Target, an excisionase family DNA binding protein from Sphingomonadales: MEKLSEDLLSGAEAAAEYAGVSRNIIYRLTASGEIPAIRKGRRIYYRKSAIERAFSTDGGNAVPANV

Starting binder, a 126-residue nanobody (VHH): QVQLQESGGGLVQAGGSLRLSCAASGSDYLILGMGWYRQAPGKEREFVAGILRGGGTKYADSVKGRFTISRDNAKNTVYLQMNSLKPEDTAVYYCAVRAVDRVDLARGNPTLEYYWGQGTQVTVSS

Predicted starting complex, target first:
């Protein structure tokens, strides 16, 4: 129970604070599909784990094919 | 482009400590996550530790309690404090970052990119 609720961020403001970027950056990354969002009615949620996967370097062996 | 400069590697006796640093430069980029990987001879590169811009951290199980990652967002620099070092920690340590081009972000078409450093050798002797 506590672990599941600990993974959710309510709204883009909470996501921005967690990610260390502005809310506008969160909106742009959401619109582009770079971070997934959970929409429930008029509310938007983000998983901490999804932001971590998008923003972190630890996505496994995710090395760009051409850099 | 992002350029990464690692420093702080070297030779240390088992039980000792080292502090790695990695500075990221690239005025047109926003650095999101920063982290460290390592590769021992004959092994695949493995995740060591990562830190988000907002401060969230993650560690490989093999280093928890011994290594501490931190970052200075003003300097775009990530640090790895390595305590209680073991011979098994011997490897080349690579800095890695996740970044987005600020121009693409402003235009509404951001693409997240990975960048890697050249690596710094850490050798832990018995």
């Amino acid at each position: 129970m506590e672990k599941l609720s600990e993974d959710l961020l309510s709204g883009a403001e909470a996501a921005a604070e967690y990610a260390g970027v502005s809310r506008n950056i969160i909106y742009r990354l959401t619109a582009s599909g770079e971070i997934p969002a959970i929409r429930k009615g008029r509310r938007i949620y983000y998983r901490k784990s999804a932001i971590e996967r998008a923003f972190s370097t630890d996505g496994g062996n995710a090395v760009p094919a051409n850099v | 482009q992002v350029q990464l400069q690692e420093s702080g590697g070297g030779l240390v006796q088992a039980g000792g400590s080292l502090r790695l640093s990695c500075a990221a430069s690239g005025s047109d980029y926003l650095i999101l996550g920063m982290g460290w990987y390592r590769q021992a001879p004959g092994k695949e590169r493995e995740f060591v530790a990562g830190i988000l811009r907002g401060g969230g951290t993650k560690y490989a199980d093999s280093v928890k309690g011994r290594f501490t990652i931190s970052r200075d967002n003003a300097k775009n620099t990530v640090y790895l404090q390595m305590n209680s070092l073991k011979p098994e920690d011997t490897a080349v340590y690579y800095c890695a970052v996740r970044a987005v081009d600020r121009v693409d972000l402003a235009r509404g078409n951001p693409t997240l990119e990975y960048y890697w450093g050249q690596g710094t050798q850490v050798t832990v002797s018995s």

Residues are numbered sequentially along each chain, without an antibody numbering scheme. The structures and all effects on binding are a prediction model's informed guesses, not measurements.

The site combines a helical face of the target with the loop at its C-terminal end. In the starting complex, the binder's CDR3 lies across target I25, R28, L29, S32, E34 and A54, while CDR1 meets target I25 and F55. CDR2 touches target A19, G20, E52, F55 and S56. The target's tail runs along the binder's framework, where binder Y37, F47 and K58 meet target T57 and D58. The starting design is the first running best, and each mutant is built on the running best of the moment.

## Mutant 1: L30Q and L52M

Should the binder carry L30Q and L52M, its predicted affinity will hold steady. In CDR1, Q30 keeps the leucine's contact with target I25 and adds target V21. In CDR2, the longer M52 still packs against target E52, F55 and S56, and also reaches target I51. The wider contact brings no net gain, though the two changes could be masking each other. Neither is kept.

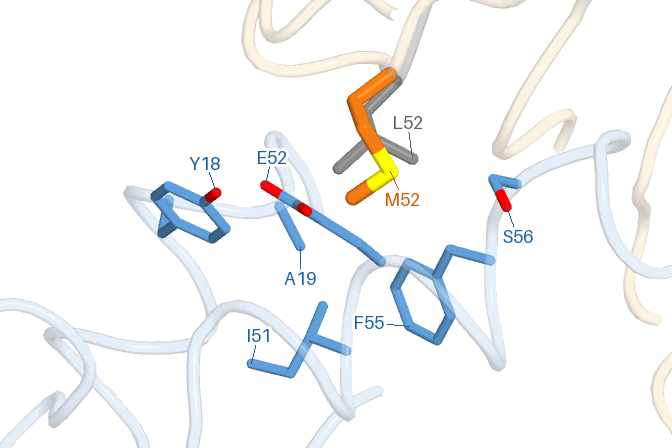
L52M near target I51, E52, F55 and S56, with the old side chain gray, the new one orange and target residues blue. In every panel, a dashed line is a polar contact in that particular model; the text counts only contacts that most of the models share.

## Mutant 2: L112F

The L112F mutant is assessed next, and its computed binding is on par with the running best. Binder L112, in CDR3, rests against target E34 and A54. Phenylalanine keeps both and extends to target L29, so there appears to be room for a ring, with no clear benefit here. Leucine stays.

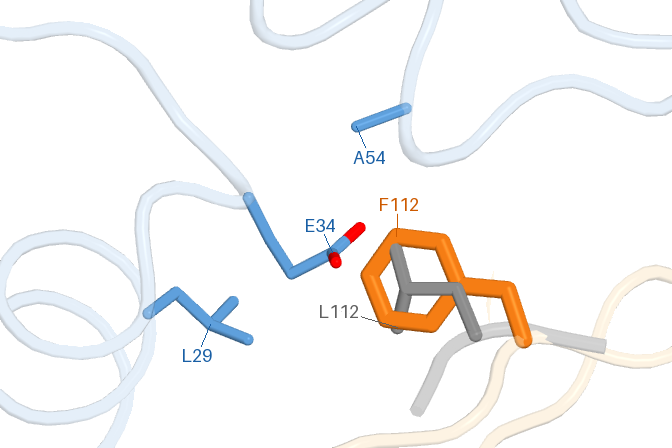
L112F with target L29, E34 and A54.

## Mutant 3: L112Y

In the event of L112Y, predicted affinity decreases. The model cannot place this mutant reliably, so there are no new contacts to compare with the leucine's. Tyrosine differs from the tolerated phenylalanine only by a hydroxyl, which may be hard to accommodate near target L29 and A54. The change is dropped.

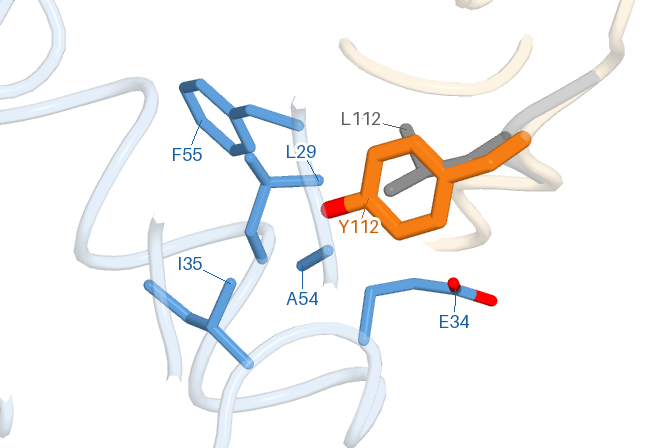
L112Y laid onto the earlier design's pose, near target L29, E34, I35, A54 and F55.

## Mutant 4: L52I

Looking at L52I, the predicted effect on binding is favorable. This CDR2 residue touches target E52, F55 and S56 both before and after, so the contacts do not explain the gain. Isoleucine branches closer to the backbone, which may suit the local strand or fit the surface more closely. L52I enters the running best.

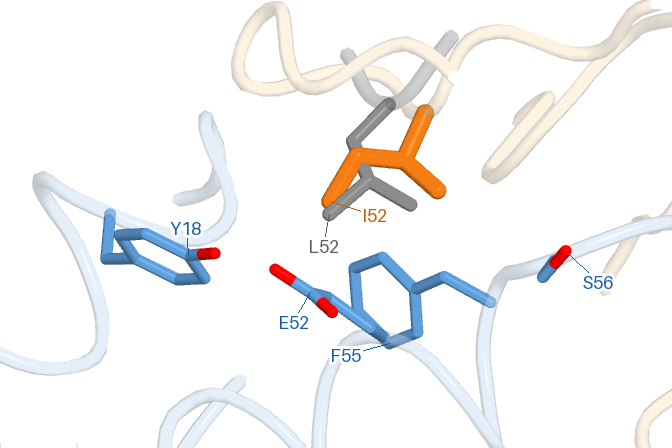
L52I with target Y18, E52, F55 and S56.

## Mutant 5: G33D and A106K

Should the binder carry G33D and A106K, its predicted affinity will fall sharply. Beforehand, binder G33 in CDR1 just grazes target F55 and T57, and the backbone of binder A106 in CDR3 hydrogen bonds to target R28. The mutant has no dependable binding pose. Aspartate may crowd the space glycine leaves open, and lysine may repel the arginine, but their effects cannot be separated. Both are dropped.

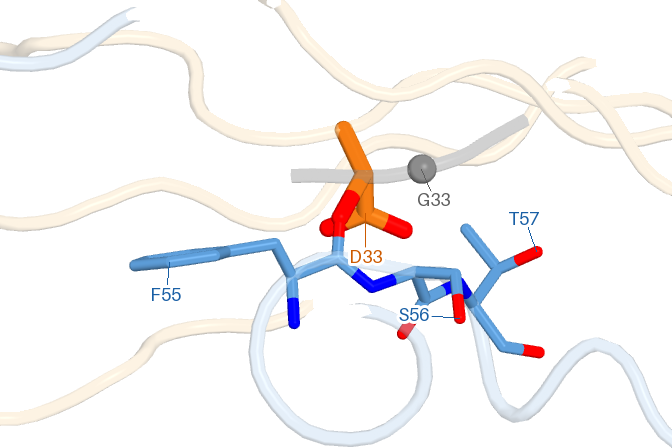
G33D with target F55, S56 and T57.

## Mutant 6: Y114L

For the Y114L mutant, binding is predicted to be stronger than that of the running best. Binder Y114, late in CDR3, lies against target T57, G60 and A62, whereas leucine keeps only T57. Binder Y37 gives up a hydrogen bond to the target G60 backbone and forms one to target T57, and binder R98 switches from the backbone of target A54 to that of S56. The smaller side chain may let the tail settle more comfortably. Y114L is carried forward.

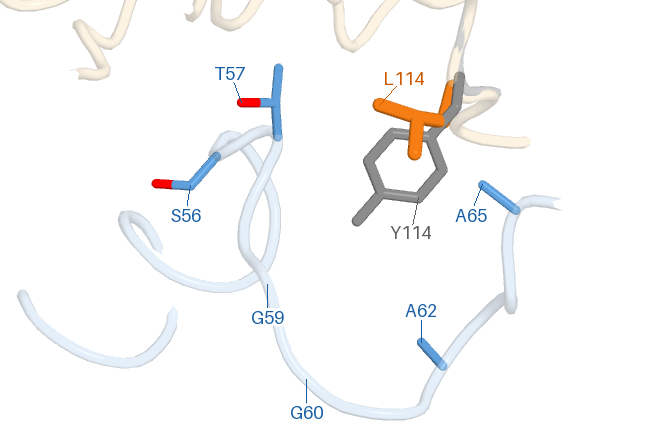
Y114L with target S56, T57, G60 and A62.

## Mutant 7: G33S

With G33S, affinity will probably decrease. Binder G33 makes a backbone-to-backbone hydrogen bond with target F55. Serine bonds to the backbone of target F55 and T57, but binder Y37 loses a hydrogen bond to target T57, and binder I52 comes away from target F55 and S56. Even a small side chain seems to push this close-fitting region apart. Glycine stays.

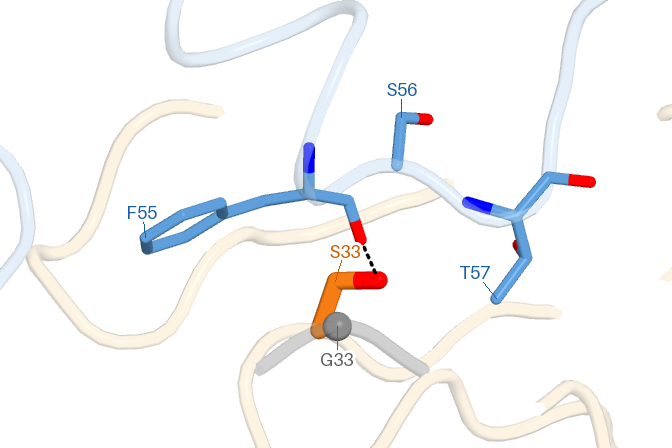
G33S with target F55, S56 and T57.

## Mutant 8: R53V

Looking at R53V, the computed verdict on binding is unfavorable. Binder R53, in CDR2, rests on target G20 and hydrogen bonds to its backbone. Valine, short and nonpolar, touches target F55 instead. The bond from binder G33 to target F55 also goes, as do bonds from binder Y37 to target T57 and D58. Arginine's hold on the G20 loop may help keep the interface aligned, and it is retained.

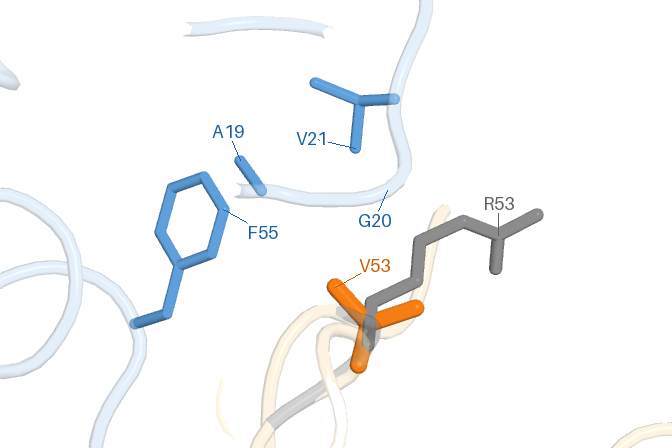
R53V with target A19, G20, V21 and F55.

## Mutant 9: P110A

Should the binder carry P110A, its affinity is expected to stay about level. The CDR3 proline packs against target L29 and S32. Alanine gives up that packing, but its backbone hydrogen bonds to target S32, as does that of binder G108. Polar contacts may be making up for the lost ring. Proline remains in the running best.

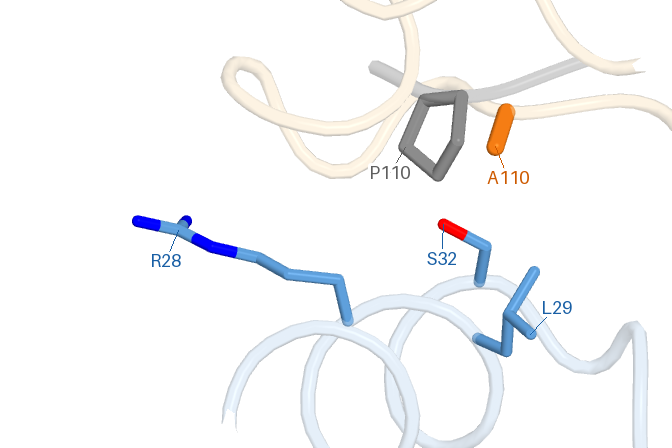
P110A with target R28, L29 and S32.

## Mutant 10: L105E

Here L105E is assessed, and its modelled binding is far weaker than that of the running best. Binder L105, in CDR3, lies against target I25 and R28. Glutamate finds no lasting contact, despite the nearby positive charge, and the backbone bond from binder A106 to target R28 disappears. The spot probably presents mostly hydrocarbon, from the isoleucine and the arginine's stem, which would suit a carboxylate poorly. The change is dropped.

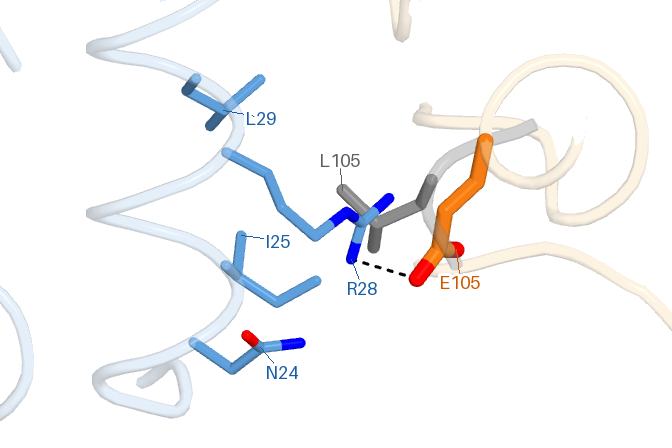
L105E with target N24, I25, R28 and L29.

## Mutant 11: L105F

In the event of L105F, predicted affinity decreases steeply. Phenylalanine keeps the leucine's contacts with target I25 and R28 and adds a backbone hydrogen bond to R28. Farther away, binder G33 loses its bond to target F55, and binder Y37 loses contacts with target T57 and D58. The ring may fit only by shifting the binder, which suggests that shape matters here as well as hydrophobicity. Leucine stays.

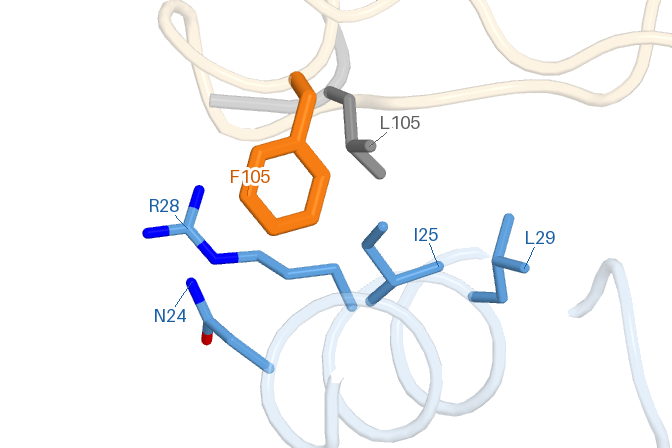
L105F with target N24, I25, R28 and L29.

## Mutant 12: L112I

Looking at L112I, the predicted effect is neutral. Isoleucine keeps target E34 and A54, adds target L29 and F55, and hydrogen bonds to E34 through its backbone. Meanwhile binder G33 loses its bond to target F55, and binder Y37 trades bonds to target T57 and D58 for bonds to G59 and G60. The gains and losses appear to cancel, and the change is not kept.

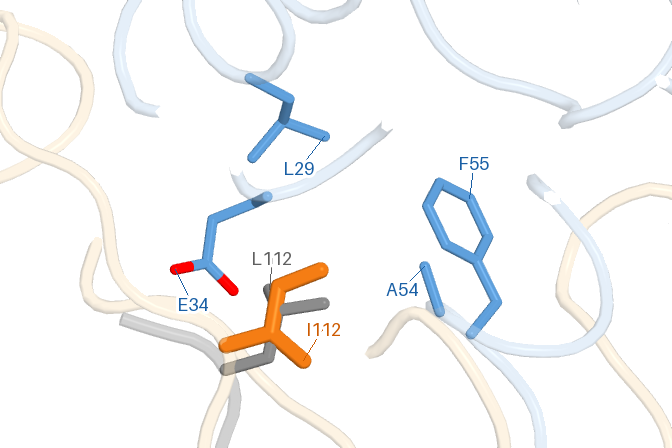
L112I with target L29, E34, A54 and F55.

## Mutant 13: G56S

Should the binder carry G56S, its predicted affinity will rise. Binder G56, in CDR2, has no consistent contact with the target. Serine supplies a hydroxyl that hydrogen bonds to target E52, with no other contacts seen to shift. A small donor beside a carboxylate is a plausible source of the gain. G56S joins the running best.

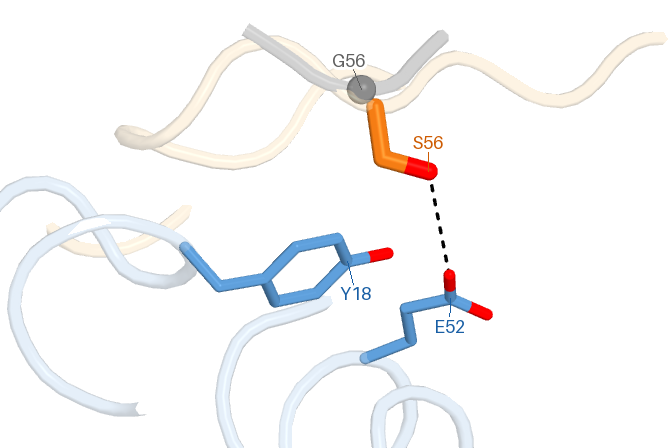
G56S with target Y18 and E52.

## Mutant 14: R98K

For R98K, computed binding is on par with the running best. Binder R98, near the start of CDR3, packs against target F55 and bonds to the target S56 backbone. Lysine keeps both, adds a bond to the target A54 backbone and packs against S56. The binder's N-terminus picks up target A65 and N66, but binder G33 and Y37 lose hydrogen bonds to target F55, T57 and D58. The exchange seems even, and the running best is unchanged.

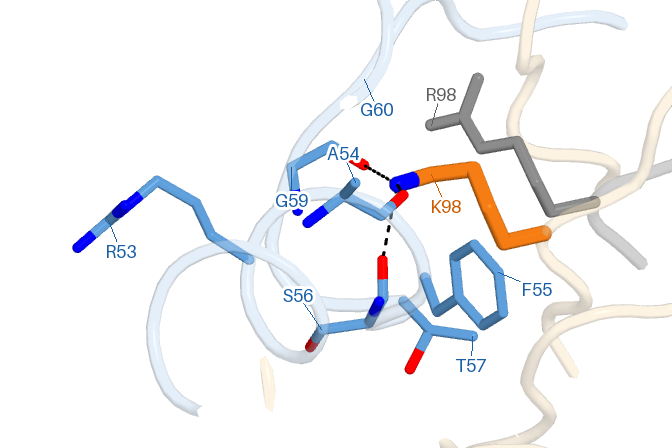
R98K with target A54, F55, S56 and T57.

## Mutant 15: R98K and L112F

With R98K and L112F together, affinity will probably increase. Beyond the arginine's contacts, binder K98 bonds to target N61 and the A54 backbone, and packs against target S56, T57 and A62. Binder F112 adds target L29 and A62 to the leucine's E34 and A54. Its backbone pairs with target V63, and that of binder L114 pairs with target V63 and A65, laying the tail along CDR3 like a strand.

Each change was neutral alone, though L112F was tested on the starting design. They may cooperate to seat the tail, and both are carried forward.

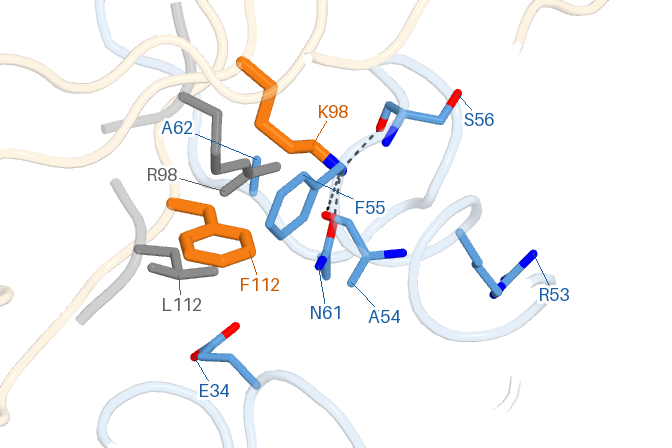
R98K and L112F with target E34, A54, F55, S56, N61 and A62.

## Mutant 16: L114Y

Looking at L114Y, which restores the original residue, the predicted verdict is unfavorable. Binder L114 touches target T57 and pairs with the backbone of target V63 and A65, while tyrosine only packs against target A62. Binder K98 also loses target N61 and A62. As mutant 6 suggested, the ring seems to obstruct the tail's preferred path. Leucine stays.

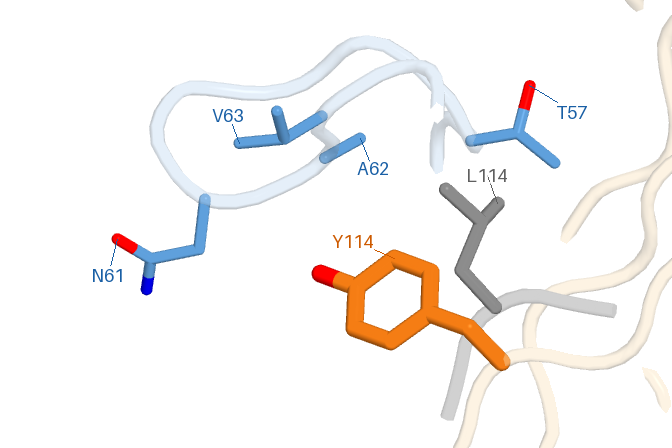
L114Y with target T57, N61, A62 and V63.

## Mutant 17: L32E

Should the binder carry L32E, its predicted affinity will fall a long way. Binder L32, in CDR1, packs against target F55, and with glutamate the model settles on no trustworthy pose. Placing a charge against this aromatic ring probably spoils a central hydrophobic contact. The change is dropped.

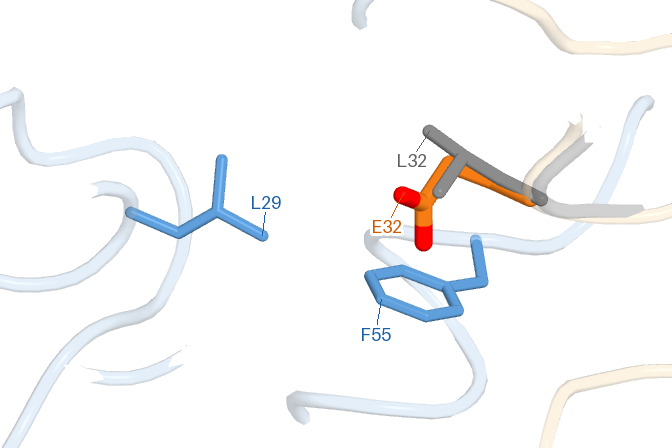
L32E laid onto the earlier design's pose, near target L29 and F55.

## Mutant 18: A106D

The A106D mutant is predicted to bind about as well as the running best. Binder A106, in CDR3, only brushes target R28, whereas aspartate forms a salt bridge and a backbone hydrogen bond with it. The pair may be too exposed to water to repay the cost of desolvation. Alanine remains.

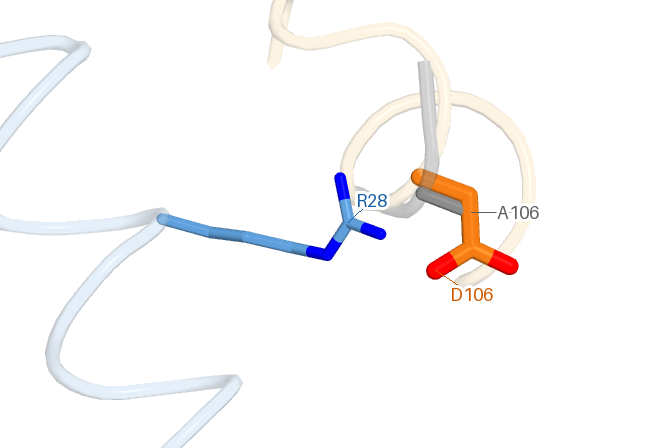
A106D with target R28.

## Mutant 19: L105N

In the event of L105N, predicted affinity decreases greatly. Binder L105 covers target I25, R28 and L29, while asparagine holds on to none of them. Binder L30 also loses target I25, and binder G33 its bond to target F55. Asparagine is near leucine in size and uncharged, so the likely cause is the loss of a fitted nonpolar surface. The change is dropped.

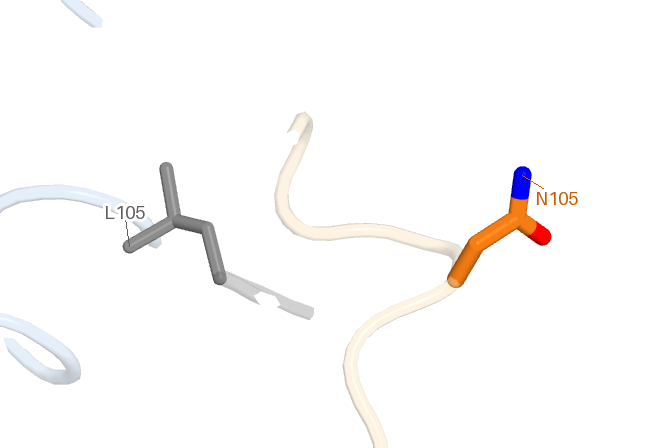
L105N with the old binder laid onto the new pose, and no target residue near enough to be drawn.

## The overall best

The overall best is mutant 15, which carries L52I, G56S, R98K, L112F and Y114L. It is predicted to bind far better than the starting design, and its interface is modelled with confidence.

Final sequence: QVQLQESGGGLVQAGGSLRLSCAASGSDYLILGMGWYRQAPGKEREFVAGIIRGGSTKYADSVKGRFTISRDNAKNTVYLQMNSLKPEDTAVYYCAVKAVDRVDLARGNPTFELYWGQGTQVTVSS

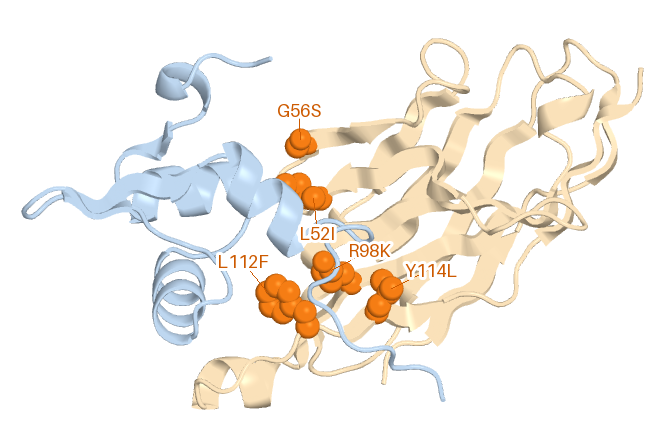
The whole final complex, with the target pale blue, the binder pale orange and the side chains that differ from the start as orange spheres.

## What this target wants

On the helical face, the predictions favor fitted hydrophobic side chains: binder L105 against target I25, R28 and L29, and binder L32 and I52 around target F55. Glutamate, asparagine and phenylalanine at binder position 105 all carry large predicted penalties, as does glutamate at 32. Binder position 33 is best left as glycine, which allows a close backbone approach to target F55.

In CDR2, the predictions favor arginine at binder position 53 for the target G20 backbone, and serine at 56 as a donor to target E52. Along the target's tail, they favor binder K98 and F112 together, with leucine at 114, so that CDR3 can pair with the backbone of target V63 and A65. Tyrosine is best avoided at both 112 and 114. Binder Y37, F47 and K58 support target T57 and D58 in the final model, but were never varied.

Binder positions 106 and 110 tolerate aspartate and alanine respectively, without predicted gain. Added contacts, even a salt bridge, are no sure guide here: the predictions favor changes that preserve the fit around target I25 and F55 and leave the tail room to lie along the binder.